Mutating a nanobody against a ribonuclease P protein

The target is the ribonuclease P protein component from Bacteroidales.

Target sequence: MAYPWRVVWSVNPHRPEVAQFLISVPKKRLRHAVDRVQMRRRCREAYRLSRHLLPSPCPGIDIAFIYVADAVTPYPKTLRAMTKMLSSISQAVLPR

Starting nanobody, numbered sequentially along the chain: EVQLVESGGGLVEAGGSLRLSCVASGLTSGIVYMAWFRQVPGQEREFVSHISTYNGSTYYADSVKGRFTISRDNAKNAMYLQMNELKPDDTAVYYCAAVRGGTLDMTSPDAFSFWGQGTQVTVSS

Predicted starting complex, target first:
């Protein structure tokens, strides 16, 4: 877990060299749609700033970012979580 | 689908050694981690070790570190667990596990998708 997010990812052998992601912000976590949109936007921005942590070339991977906090959280927490999550994926798939 | 088959279990005296094997077959492309877990009746599965199929990175539970060595043969789609200095506390059913992805905690059974049927290891005093 990388609070306020968790990540689940898998290798997709049918789509080489492309990382794709989805973002899940469940209504159980954030009741108001504006808050869910805000956290999804922050997650996308953090990914854009951090995607260089994934290897180039990157194996085909599917990533799900899942919000686990019960309130909106500050952007720096999302950015730190994204760095941790992408570094973990990179370490798992990067040849030494 | 992925099928995992363990072998190499048996009865051994304390201080002895065993080598477990796990062979993966079926749709094995995209497996990222393989792992060993063990279970004593009445207890939950306990993490033993995992290995990355991409870069060979290994990780061990504290209880086996220095005594057990996980390794992989990519050509055979096989994973091994060399168990040295065995203790009666190592008695358990040992399971092979695999997954095509990950989470941040790869020591939980919940992180793994495919499981073998298990092989019994019994360490006598």
């Amino acid at each position: 877990m990388a609070y306020p997010w968790r990540v689940v990812w898998s290798v997709n052998p049918h789509r080489p060299e492309v990382a794709q992601f989805l973002i899940s912000v469940p209504k159980k976590r954030l009741r108001h749609a504006v808050d869910r949109v805000q956290m999804r936007r922050r997650c996308r921005e953090a990914y854009r700033l951090s995607r260089h942590l994934l290897p180039s070339p990157c194996p085909g991977i599917d990533i799900a970012f899942i919000y686990v906090a019960d309130a909106v959280t500050p952007y720096p927490k999302t950015l730190r979580a994204m760095t941790k999550m992408l570094s973990s994926i990179s370490q798992a798939v990067l040849p030494r | 689908e992925v099928q995992l088959v363990e072998s190499g279990g048996g009865l051994v005296e304390a201080g002895g050694s065993l080598r477990l094997s796990c062979v993966a077959s079926g749709l094995t492309s995209g497996i990222v981690y393989m792992a060993w877990f063990r279970q004593v009746p009445g207890q939950e599965r306990e993490f033993v070790s995992h290995i990355s199929t991409y870069n060979g990175s290994t990780y061990y539970a504290d209880s086996v570190k220095g005594r057990f060595t996980i390794s992989r043969d990519n050509a055979k789609n096989a994973m091994y667990l060399q168990m040295n200095e065995l203790k009666p506390d190592d008695t358990a059913v040992y399971y092979c596990a695999a997954v095509r992805g990950g989470t941040l905690d790869m020591t939980s059974p919940d992180a793994f998708s495919f499981w073998g049927q298990g092989t019994q290891v019994t360490v006598s005093s």

All structures and binding changes here are computed predictions rather than experimental observations.

I'd call G102H a heavy loser for predicted binding. In the parent, Gly102 of the binder's CDR3 hydrogen-bonds through its backbone to Trp9, on a target strand. With histidine, the nanobody cannot be placed reliably. Glycine has no side chain, which probably lets the two backbones approach closely. We keep the starting design as the parent.

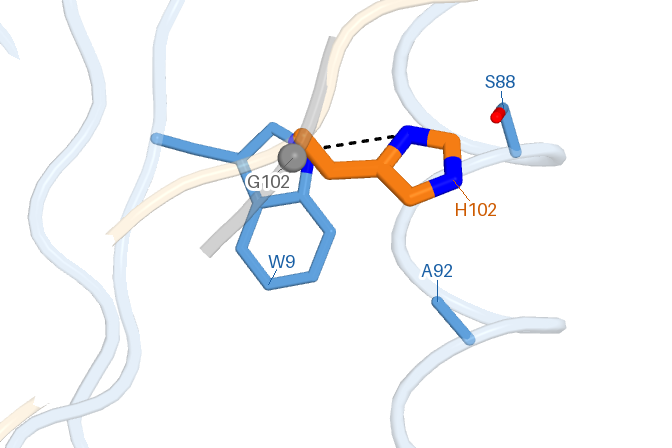
G102H near target Trp9, Ser88 and Ala92, with old side chains gray, new ones orange and target residues blue. In every panel, a dashed line is a polar contact in that particular model; some don't hold up in repeat predictions, and the text doesn't count them.

Under S57F with G101P, predicted affinity falls sharply. Binder Ser57 in CDR2 only grazes target Arg96, and Gly101 in CDR3 grazes Trp9 and Ser10. The mutant has no dependable binding mode. Proline may distort the loop between its hydrogen-bonding residues, but the new phenylalanine could also be responsible.

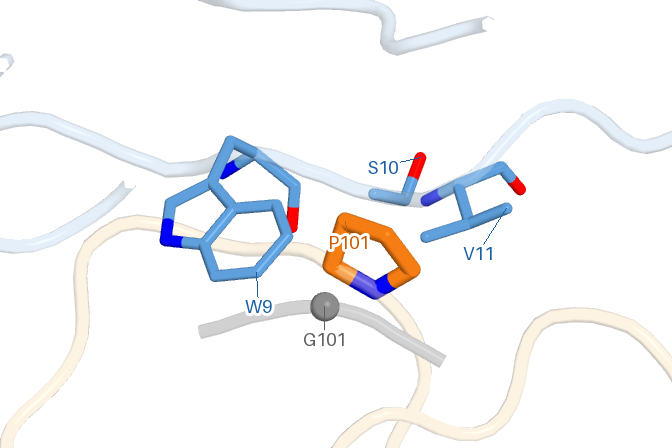
G101P overlaid on the parent's pose, with target Trp9, Ser10 and Val11.

At a quick pass, G30R seems binding-neutral in the prediction. Gly30 in CDR1 brushes target Val11, whereas arginine rests against both Val11 and Pro13, and binder Tyr54 gains a contact with target Ala92. The extra contact brings no evident benefit, so the parent keeps its glycine.

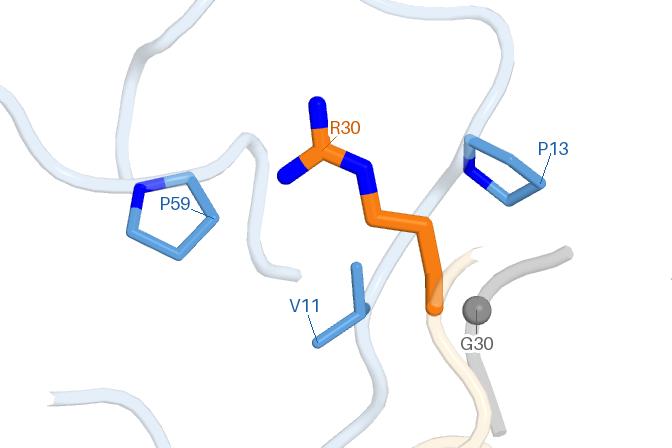
G30R beside target Val11, Pro13 and Pro59.

For V32W with G102V, the computed result is much weaker binding. Val32 in CDR1 normally sits against target Trp9 and Val11, and Gly102 bonds to the same strand. The mutant's position is uncertain. Both mutations add bulk near Trp9, so crowding is plausible at either site.

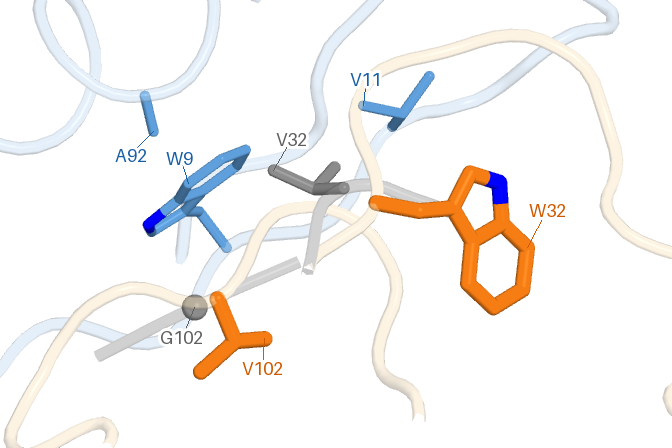
G102V and V32W overlaid on the parent's pose, with target Trp9, Val11 and Ala92.

The prediction places T103E with L104F far below the parent. In CDR3, Thr103 touches target Val8, while Leu104 nestles among Met1, Ala2, Val7 and the helix residues Lys84 and Met85. No convincing complex emerges. A charge beside valine, or a rigid ring in a space that fits leucine, could each explain this.

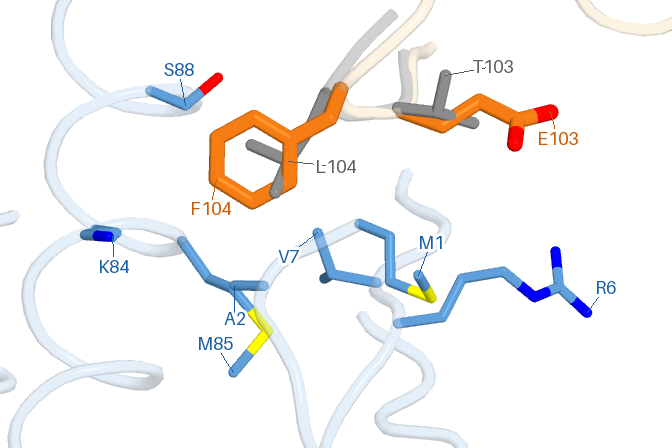
L104F and T103E with target Met1, Ala2, Arg6, Val7, Lys84, Met85 and Ser88.

I'd call G102M a loser for predicted binding, by a wide margin. The glycine's hydrogen bonds to target Trp9 give way to an unsettled pose. Methionine is flexible and nonpolar, so the trouble seen with histidine probably goes beyond its ring or polarity.

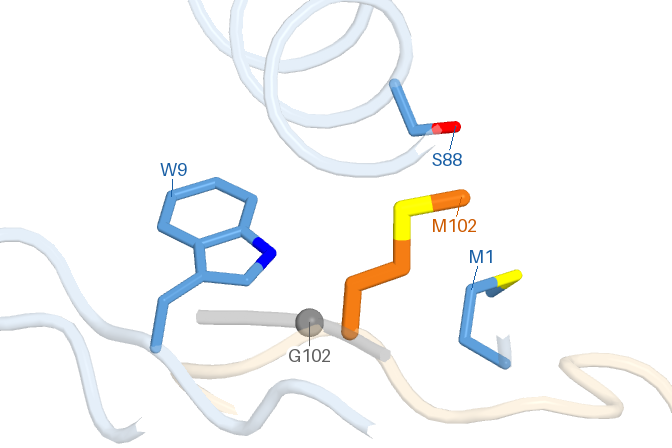
G102M near target Met1, Trp9 and Ser88.

Under V32A with Y54S, expected affinity goes down. The parent's Val32 meets target Trp9 and Val11, and Tyr54 in CDR2 covers Val11 and Val93. Shortening both likely leaves this hydrophobic patch poorly covered, though the mutant's contacts are too uncertain to tell which loss matters more.

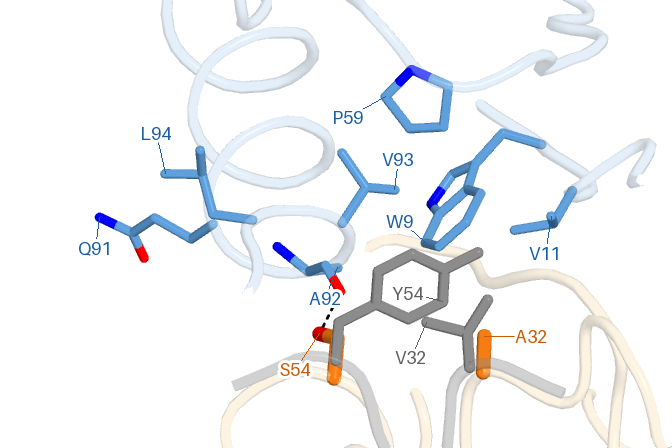
Y54S and V32A with target Trp9, Val11, Pro59 and Gln91 through Leu94.

A quick look at L104P suggests that it badly hurts predicted binding. Leucine reaches a cluster that includes target Val7 and Met85, while the proline mutant finds no clear seat. Proline is also nonpolar, but it is shorter and constrains the backbone, and either property could spoil the fit.

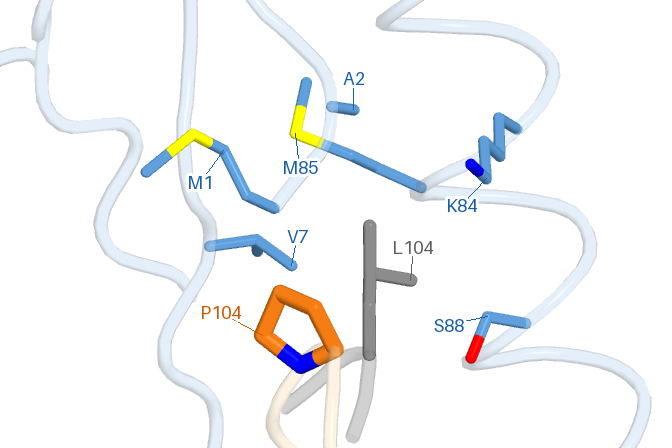
L104P overlaid on the parent's pose, with target Met1, Ala2, Val7, Lys84, Met85 and Ser88.

Computed binding for Y33F with Y54R is essentially unaltered. Phe33 in CDR1 keeps the tyrosine's contact with target Ala92, suggesting that the hydroxyl is dispensable. Arg54 retains Val93 and trades Val11 for Ala92, which binder Val32 now touches too. Arginine's long carbon stem may stand in for the ring. Neither mutation is carried forward.

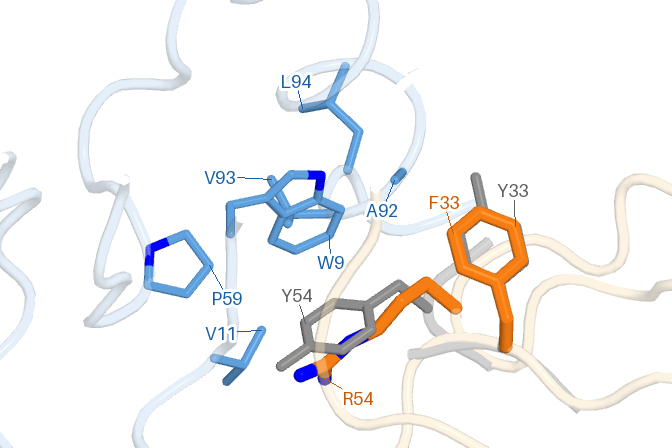
Y54R and Y33F with target Trp9, Val11, Pro59, Ala92, Val93 and Leu94.

S29F with T103F lands well beneath the parent in predicted binding. Ser29 in CDR1 has no consistent target contact, whereas Thr103 lies against target Val8. The double mutant cannot be positioned with confidence. Position 103 is the likelier suspect, but it has changed only alongside other mutations.

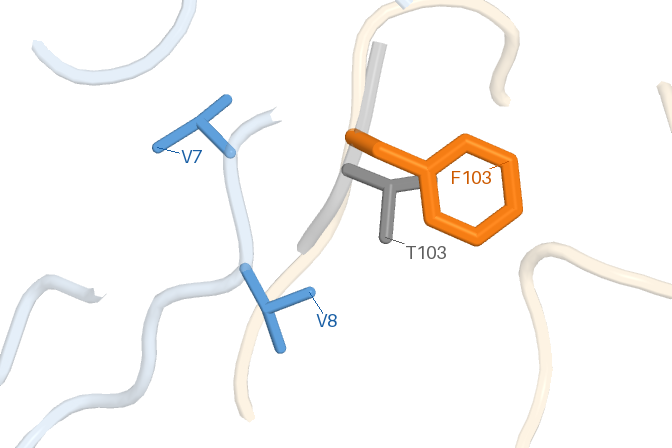
T103F beside target Val7 and Val8.

I'd count V32E as a major loser for predicted binding. Valine offers a small hydrophobic surface to target Trp9 and Val11, and with glutamate the pose becomes unreliable. Burying a carboxylate there would probably cost its favorable interactions with water and give little in return.

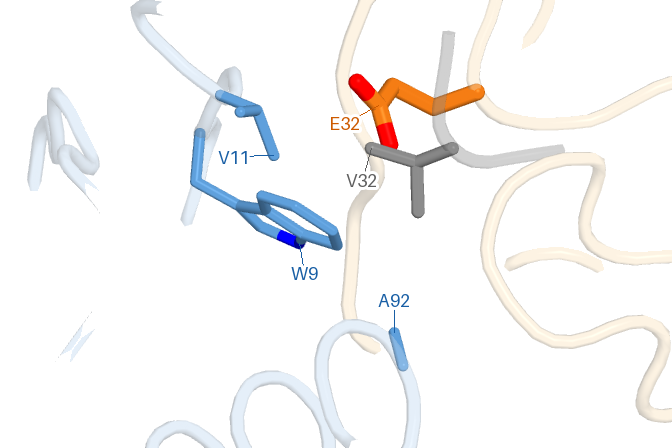
V32E near target Trp9, Val11 and Ala92.

With L104K, modelled affinity drops steeply. Leucine's contacts with target Met1, Ala2, Val7, Lys84 and Met85 have no trustworthy counterpart in the mutant. Lysine brings a positive charge into mostly nonpolar surroundings, near another lysine. Taken with the proline and phenylalanine mutants, this suggests that both shape and hydrophobicity matter.

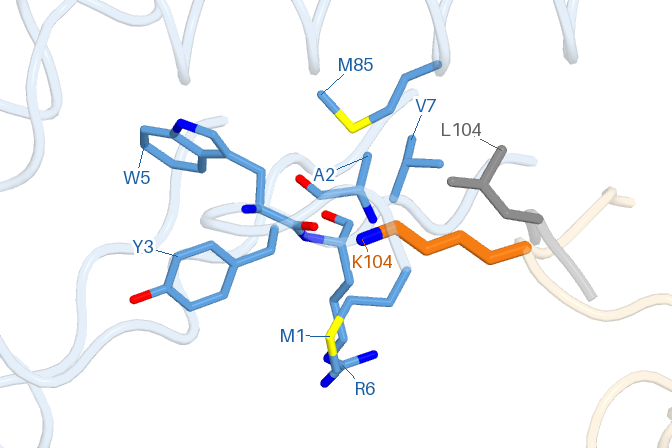
L104K overlaid on the parent's pose, with target Met1, Ala2, Tyr3, Trp5, Arg6, Val7 and Met85.

On a quick pass, Y54W seems to hurt predicted binding. Tryptophan preserves the tyrosine's contacts with target Val11 and Val93 and adds Pro59, so the contacts do not explain the decline. Touching more of the target need not mean fitting it better. The parent is still the starting design.

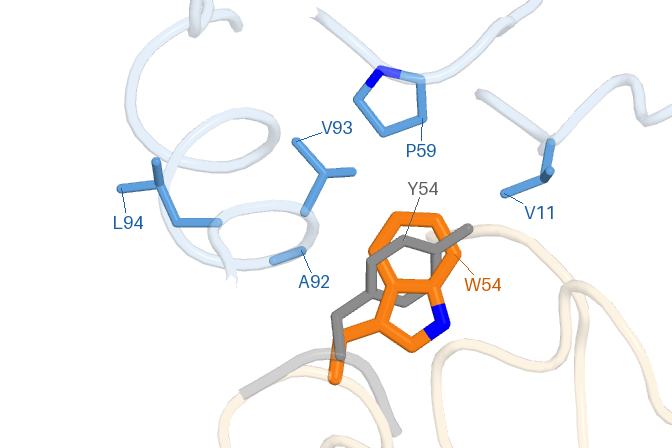
Y54W with target Val11, Pro59, Ala92, Val93 and Leu94.

The computation gives far weaker binding for G102E. Where glycine hydrogen-bonds to target Trp9, glutamate yields no well-defined complex. Histidine, methionine and glutamate differ greatly in chemistry yet fare alike as single mutations, which points to a lack of room for a side chain.

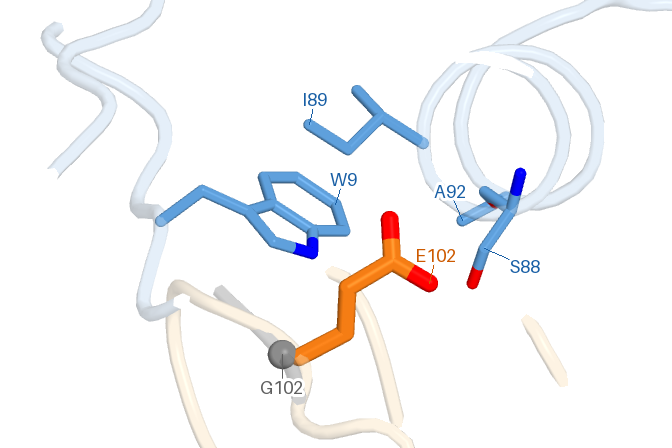
G102E overlaid on the parent's pose, with target Trp9, Ser88, Ile89 and Ala92.

Predicted binding puts N55S above the parent. Asn55 in CDR2 hydrogen-bonds to the backbone of target Gln91 and Leu94 and leans on Pro95 and Arg96. Ser55 gives these up and instead bonds to Arg96 through its own backbone. The smaller residue may let the target's C-terminal tail settle more comfortably. This mutant becomes the parent.

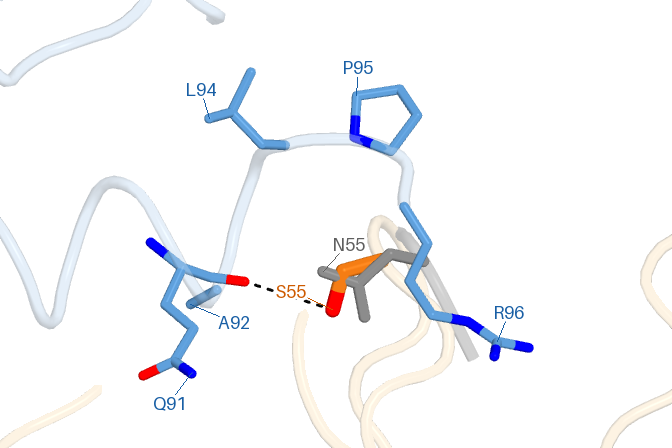
N55S with target Gln91, Ala92, Leu94, Pro95 and Arg96.

I'd call G30S with S52N a winner for predicted binding. Ser30 sits against target Val11, which glycine only skims, and Asn52 in CDR2 keeps the serine's hydrogen bond to the backbone of Ala92. Since Arg30 also touches Val11 without a gain, that contact alone is an incomplete explanation, and we cannot credit either mutation separately. Both join N55S in the new parent.

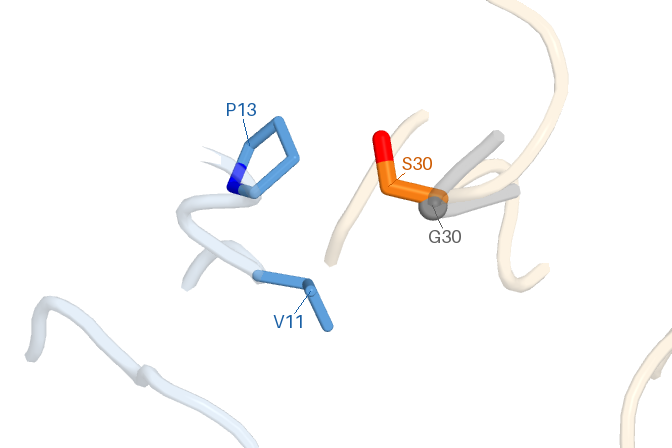
G30S beside target Val11 and Pro13.

Under S55W with G102F, predicted affinity goes far down. The parent's Ser55 bonds to target Arg96 and its Gly102 to Trp9, but the mutant has no credible placement. The earlier results at position 102 suggest that phenylalanine could account for this alone, leaving the effect of Trp55 unknown. The parent is unchanged.

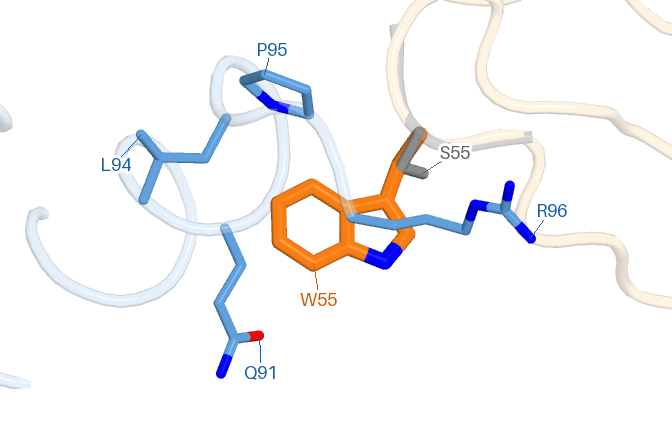
S55W overlaid on the parent's pose, with target Gln91, Leu94, Pro95 and Arg96.

The best design overall carries G30S, S52N and N55S. It is predicted to bind much better than the starting nanobody, although confidence in its interface is only moderate.

Final sequence: EVQLVESGGGLVEAGGSLRLSCVASGLTSSIVYMAWFRQVPGQEREFVSHINTYSGSTYYADSVKGRFTISRDNAKNAMYLQMNELKPDDTAVYYCAAVRGGTLDMTSPDAFSFWGQGTQVTVSS

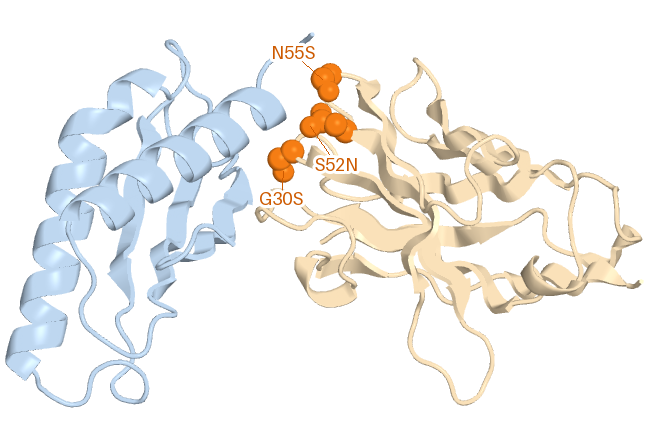
The final complex, with the target pale blue, the binder pale orange and side chains that differ from the start as orange spheres.

The predictions favor a binder whose CDR3 lies along the target's strand, with backbone hydrogen bonds from Arg100 to Val11 and from Gly102 to Trp9. Position 102 appears to need glycine. Thr103 covers target Val8, and position 104 favors leucine's branched, nonpolar side chain against Met1, Ala2, Val7 and Met85. In CDR1, the favored arrangement is a compact hydrophobic Val32 on target Trp9 and an aromatic ring at 33 on Ala92, with Ser30 meeting Val11.

In CDR2, the predictions favor a hydrogen-bonding residue at 52 for the backbone of target Ala92, and a small serine at 55 beside Arg96. Tyr54 suits target Val93, with arginine tolerated in the company of Phe33. The changes to avoid, on these predictions, are a side chain at 102, charge at 32 or 104, proline at 104 and tryptophan at 54. Proline at 101 and bulk or charge at 103 are also suspect, though seen only in double mutants.